Interviewer: The target is the DUF5133 domain-containing protein, with this sequence: MLVPDPKVVRGLLTRYATLQIAQAERHSPAVARELEDVSYTLCVMTGTSSIHDAVARADNLLAQERSAAGRAADPDGESGLPLAV

The starting minibinder has this sequence: SDNMTEDEKEELGKERIKRFRGLVKLGKKLYELFPNSDVILETIVYHLIKSIKRIIKLAKKSPKAAKWMIKNIDLIKEGIDFAKKLIKILNN

Structure prediction before any mutation:
């Protein structure tokens, strides 16, 4: 079973949120259609049948990739530095 | 810089406040739907901060826009508090 490219998944999630914001600022049939297309693509790539499940699975995939990258970048096995508040 | 009249700057300020109100409302809805999506929350924060900066920048150039911003200060504070909440979540 092939795992989606994390860069593509992250880009689609960002675009999904950006399109939702654009639609709320100004209703547009073109934005609405692009939002439907992005939502469909996310569902297909994640093997899910709803945007809610698609986003959840995509988030889990990105979290797993960050953990793997963190281990490689931190050979001592400690977690990465949290962002300041 | 711009060649806008003070009345045109006031109207732009009103439009930016209207957009910001919509953004806060939508951002909270997206957060309710996807509370664990770091990417979606990051995107909301980015747009909240960008919109706030645009409002403040105009208010620095225009007394009428500044008055309109102050008239809507509770909304601005609500949006900032929401952005801070999301940033705190993202830093966990």
């Amino acid at each position: 079973m092939l795992v989606p490219d994390p860069k593509v998944v992250r880009g689609l999630l960002t675009r999904y949120a950006t399109l939702q914001i654009a639609q709320a600022e100004r209703h547009s049939p073109a934005v609405a259609r692009e939002l439907e297309d992005v939502s469909y693509t996310l569902c297909v790539m994640t093997g899910t049948s709803s945007i809610h499940d698609a986003v959840a699975r995509a988030d889990n995939l990105l979290a797993q990739e960050r953990s793997a990258a963190g281990r490689a970048a931190d050979p001592d096995g400690e977690s990465g530095l949290p962002l300041a508040v | 810089s711009d060649n806008m009249t003070e009345d045109e700057k006031e109207e732009l300020g009103k439009e930016r406040i209207k957009r910001f109100r919509g953004l806060v409302k939508l951002g909270k809805k997206l957060y309710e739907l996807f509370p664990n999506s770091d990417v979606i929350l990051e995107t909301i924060v980015y747009h909240l901060i960008k919109s706030i900066k645009r409002i403040i920048k105009l208010a620095k150039k225009s007394p009428k826009a500044a008055k309109w911003m102050i008239k809507n200060i509770d909304l601005i504070k609500e949006g900032i508090d929401f952005a801070k909440k999301l940033i705190k979540i993202l830093n966990n």

Designer: All structures and outcomes here are computed rather than measured.

Interviewer: Can I order the binder with V39D without worrying about losing binding?

Designer: No, predicted binding drops. V39, on the binder's second helix, rests against the target's R10, L13 and T14. Aspartate keeps the first two contacts and forms a salt bridge with R10, but loses T14. The binder's E42 also loses its own bridge to R10, and binder I40 loses contact with target Y16. The new charge seems merely to trade one salt bridge for another while costing packing. The starting design remains the current lead.

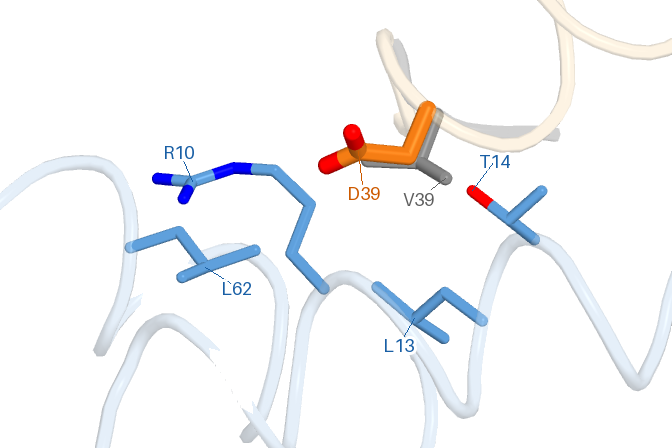
V39D near target R10, L13 and T14, with the old side chain in gray, the new one in orange and target residues in blue. In every panel, a dashed line is a polar contact in that particular model; the description keeps to bonds found in a majority of the models.

Interviewer: Does L23T improve binding, or is it a liability?

Designer: It greatly improves predicted binding. Leucine and threonine at this position on the first helix both touch target I21. The gains appear elsewhere: binder L30 now reaches target A17 and I21, and binder H47 forms a hydrogen bond with target T18. The smaller side chain may let the surrounding surfaces settle together more closely. The L23T variant becomes the current lead.

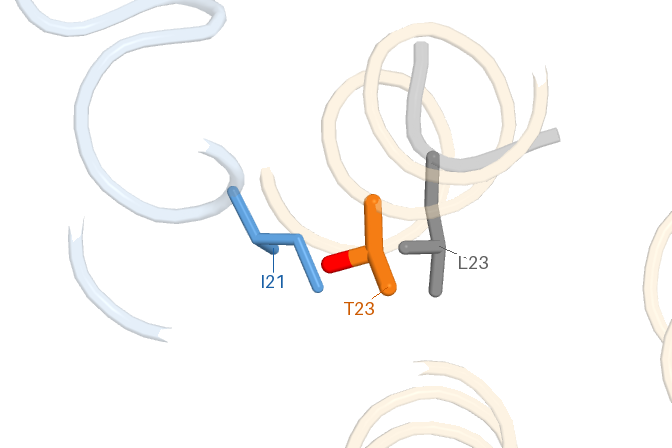
L23T on the binder, beside target I21.

Interviewer: Does the binder bind the target better with L26M added?

Designer: Yes, it is predicted to bind better. This position on the first helix lies against target Q20, I21 and A24 both before and after, so the contacts alone don't explain the gain. Methionine is still hydrophobic, but unbranched and more flexible, and may fit the same patch more comfortably. The current lead now carries L23T+L26M.

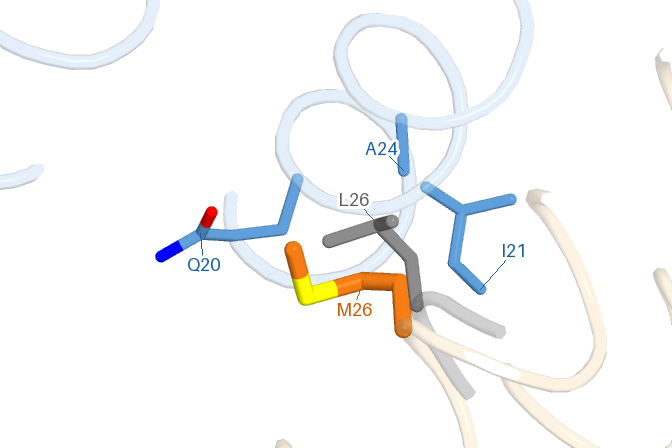
L26M with target Q20, I21 and A24.

Interviewer: In deciding which designs to keep, should I expect the W68E variant to bind worse than the current lead?

Designer: No, it is expected to bind about the same. Position 68 is on the binder's third helix, where neither tryptophan nor glutamate makes a lasting contact with the target. That probably explains why such a drastic change in chemistry matters so little. The mutation is not carried forward.

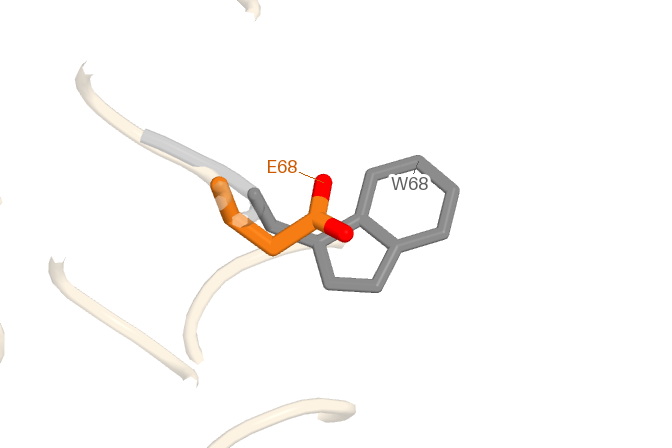
W68E, with no target residue close enough to be drawn.

Interviewer: What verdict would you give I40R for binding the target?

Designer: Unfavourable; computed binding falls sharply. I40, on the second helix, sits against a largely hydrophobic patch formed by target Y16, A17 and V55. Arginine retains only V55, and binder L30 also loses its contacts with target A17 and Q20. A long, charged side chain appears to suit this patch poorly and to disturb the packing next to it. The current lead keeps I40.

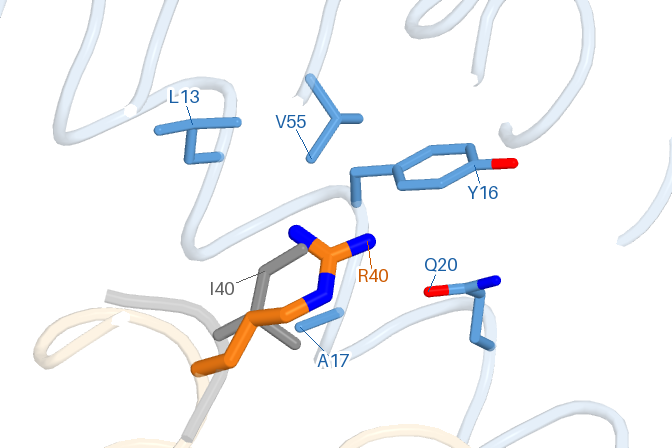
I40R among target L13, Y16, A17, Q20 and V55.

Interviewer: Can I order F34I without fear of weaker binding?

Designer: No, binding is predicted to be far weaker. F34 lies in the loop between the binder's first two helices and meets target Y16, H52 and V55. Isoleucine reaches only V55. Binder S37 gains packing with target D59, and binder D38 gains a salt bridge with target R66, but these don't make up the loss. The broad phenyl ring probably spans the two aromatic target residues in a way that a compact, branched side chain cannot. F34 stays.

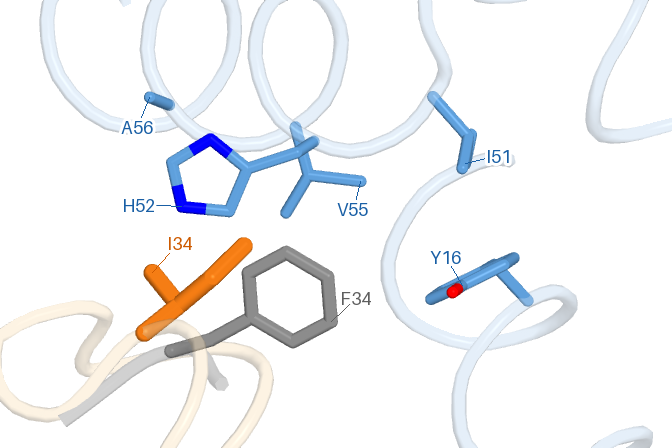
F34I with target Y16, H52, V55 and their neighbours.

Interviewer: Is G22K an improvement or a liability?

Designer: Neither; it is neutral in the predictions. G22, on the first helix, only grazes target A24 and E25. Lysine makes fuller contact with both, while binder T23 loses its contact with target I21. The gain and loss may cancel out, so filling an apparent gap need not help. The current lead keeps its glycine.

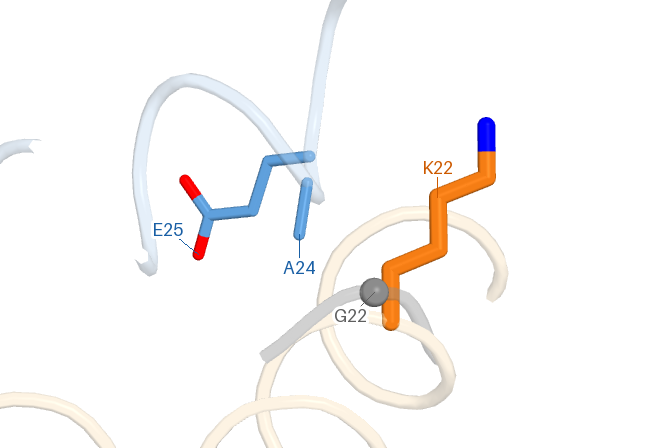
G22K beside target A24 and E25.

Interviewer: Does the binder hold the target better with H47P?

Designer: No, modelled binding is far worse. H47, on the second helix, nestles against target T18 and I21 and forms a hydrogen bond with T18. Proline makes no consistent target contact, and the binder shifts its position on the target. Proline also lacks the backbone amide hydrogen that a helix relies on, so the damage could come from a distorted helix as well as the missing histidine. H47 is retained.

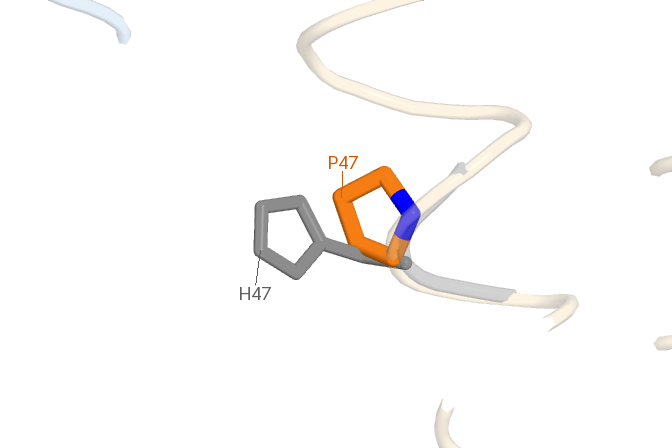
H47P, with the old binder laid onto the new pose and no target residue close enough to be drawn.

Interviewer: Should the T43V variant bind worse than the current lead?

Designer: No, the prediction is about the same. T43, on the second helix, touches target A17. Valine has a similar shape, with a methyl in place of the hydroxyl, and adds contacts with target T14 and T18. However, binder H47 loses its hydrogen bond to T18, which may offset the extra packing. T43 stays in place.

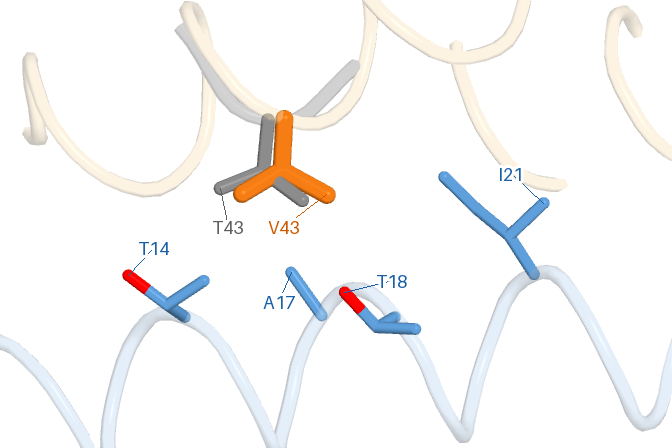
T43V facing target T14, A17, T18 and I21.

Interviewer: What is your verdict on D38Y?

Designer: Neutral; predicted binding is flat. D38, at the start of the second helix, only brushes target R66, and tyrosine finds no steady partner. Although aspartate and arginine carry opposite charges, such a marginal contact seems to contribute little. The current lead is unchanged.

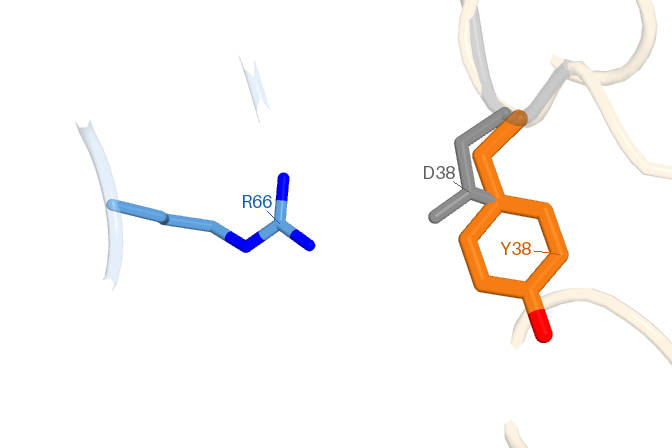
D38Y near target R66.

Interviewer: Can I order A66L without worrying about losing binding?

Designer: Yes, binding is expected to hold steady. The binder's A66 is on its third helix, and neither alanine nor the larger leucine engages the target. Added hydrophobic bulk presumably has nothing to offer the interface from there, and the mutation is left out.

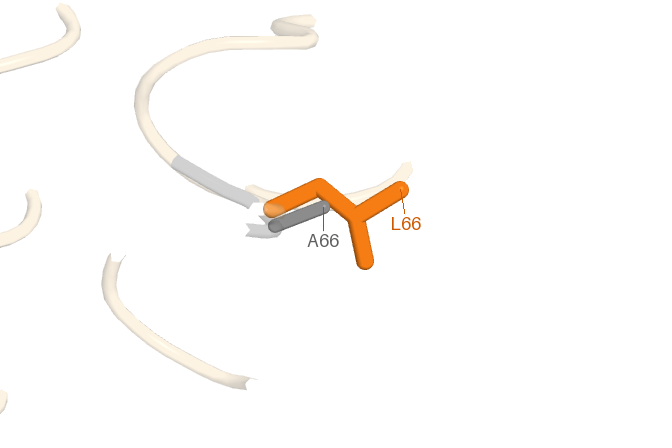
A66L, with no target residue near enough to appear.

Interviewer: Does F34L improve binding, or is it a liability?

Designer: It's a serious liability in the predictions. Leucine at this loop position keeps target H52 and V55 but loses Y16, and binder I40 loses contact with target V55. Both leucine and isoleucine give up Y16, and both fare far worse than phenylalanine. That suggests hydrophobicity alone is not enough here, and that the ring's reach or flat shape matters. The current lead keeps F34.

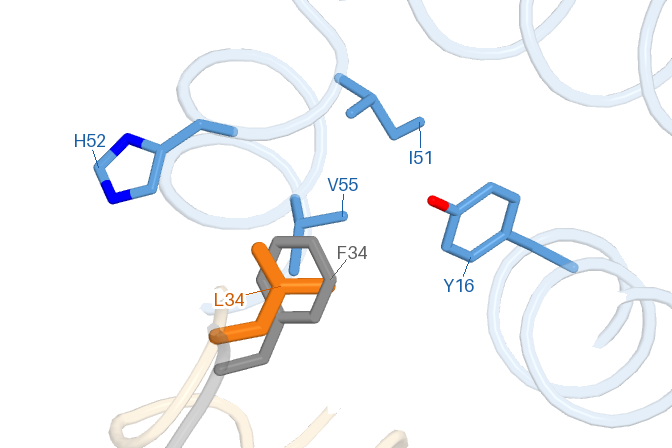
F34L with target Y16, I51, H52 and V55.

Interviewer: Does the binder bind better with I44V?

Designer: No, computed binding is about the same. I44, on the second helix, has only a glancing contact with target I21, and so does valine. The carbon that is removed apparently does little at the interface. This mutation is not adopted.

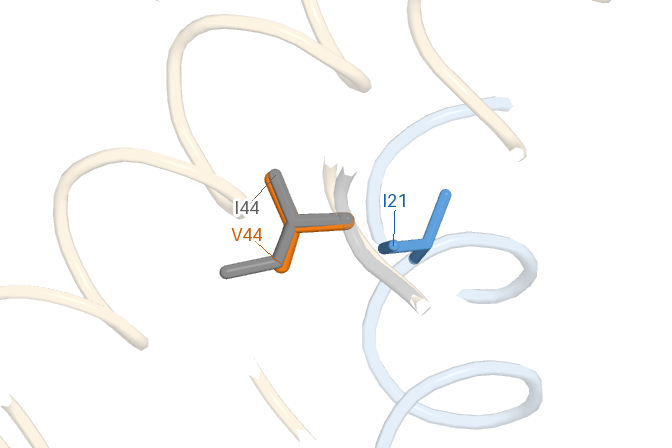
I44V beside target I21.

Interviewer: As we decide what to keep, should the K18R variant bind worse than the current lead?

Designer: No, it is predicted to be about level. Neither lysine nor arginine at this position on the first helix holds a contact with the target. The swap also preserves the positive charge, so the target probably sees little difference. K18 remains.

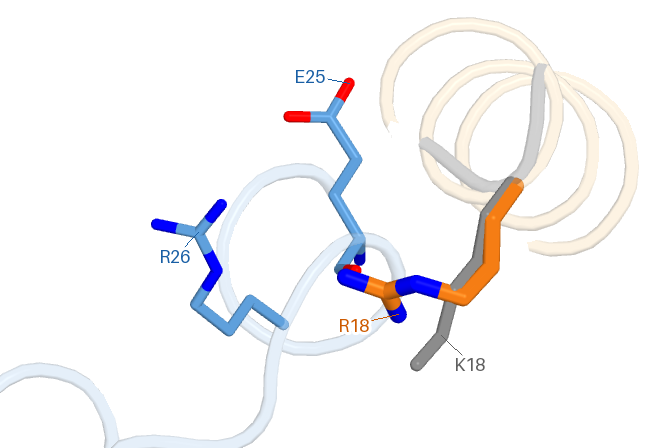
K18R with target E25 and R26.

Interviewer: What verdict would you give D38E?

Designer: Neutral; modelled binding hardly moves. Glutamate keeps the negative charge and adds length, yet the faint contact between binder D38 and target R66 gives way to no lasting contact at all. Together with the tyrosine result, this suggests a tolerant position at the edge of the interface. D38 is kept.

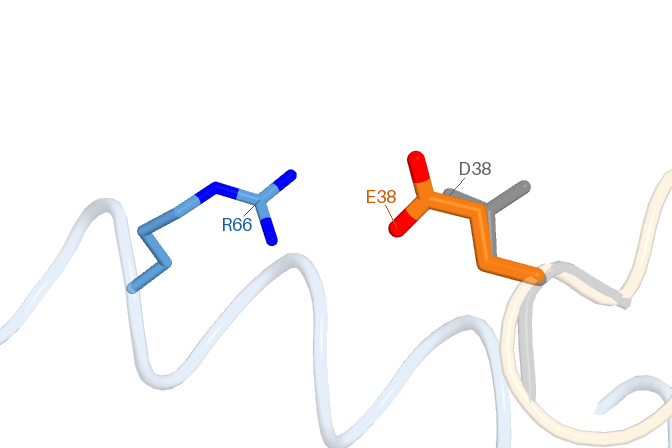
D38E near target R66.

Interviewer: Can I order V39L without risking binding?

Designer: Yes, predicted binding holds steady. Leucine on the second helix keeps target R10 and L13 and loses T14, while binder I40 gains contact with target L13. Aspartate also lost T14 but fared worse, so that loss alone is unlikely to explain its result. The position seems to accept either nonpolar side chain more readily than a negative charge. V39 stays in the current lead.

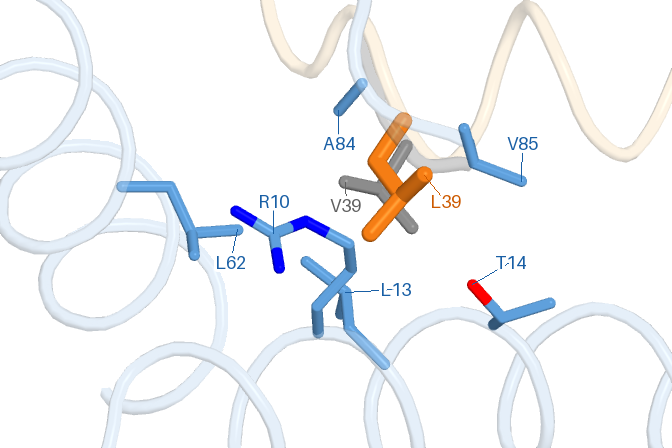
V39L with target residues including R10, L13 and T14.

Interviewer: Does R19H help binding or hurt it?

Designer: Neither; the prediction is neutral. R19, on the first helix, leans against target E25 but also sits near the positive charge of target R26. Histidine keeps the E25 contact without that pairing of like charges. Any repulsion may be minor, or its relief may be balanced by weaker attraction to E25. The mutation is not carried forward.

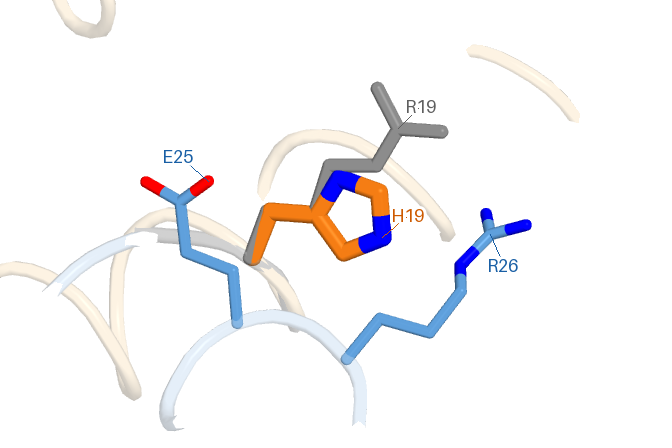
R19H beside target E25 and R26.

Interviewer: Which design comes out best overall?

Designer: The L23T+L26M variant, which is predicted to bind far better than the starting design and has a confidently modelled interface. Its sequence is: SDNMTEDEKEELGKERIKRFRGTVKMGKKLYELFPNSDVILETIVYHLIKSIKRIIKLAKKSPKAAKWMIKNIDLIKEGIDFAKKLIKILNN

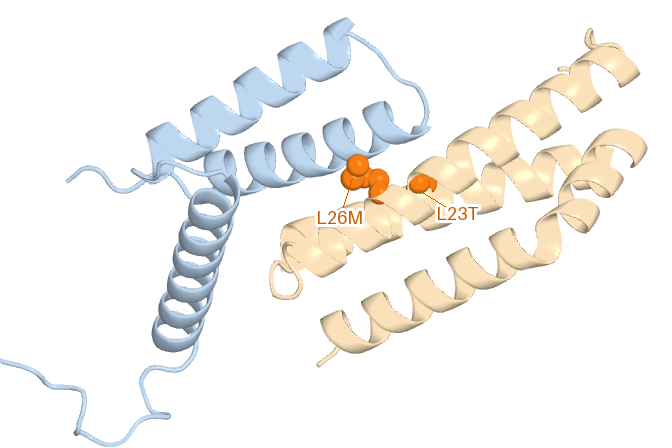
The whole final complex, with the target in pale blue, the binder in pale orange and the side chains changed by L23T+L26M as orange spheres.

Interviewer: So what does this target want from a binder?

Designer: The predictions favour a mostly hydrophobic face built from two helices and the loop between them. On the binder's first helix, they prefer the smaller threonine to leucine at 23, where in the final model it touches target I21 and forms a hydrogen bond with target E25. They favour flexible methionine at 26, over target Q20, I21 and A24, with binder L30 covering target A17, Q20 and I21.

In the loop, they favour aromatic phenylalanine at 34 against target Y16, H52 and V55. Binder S37 forms a hydrogen bond with target D59, though no variant tests it directly. On the second helix, they favour valine or leucine at 39, hydrophobic isoleucine at 40 against target Y16, A17 and V55, and histidine at 47 against target T18 and I21. Threonine and valine serve about equally at 43.

The changes tried at binder positions 18, 19, 22, 38, 44, 66 and 68 make little predicted difference. What the predictions advise against is aspartate at 39, arginine at 40, proline at 47, and replacing the ring at 34 with a branched aliphatic side chain.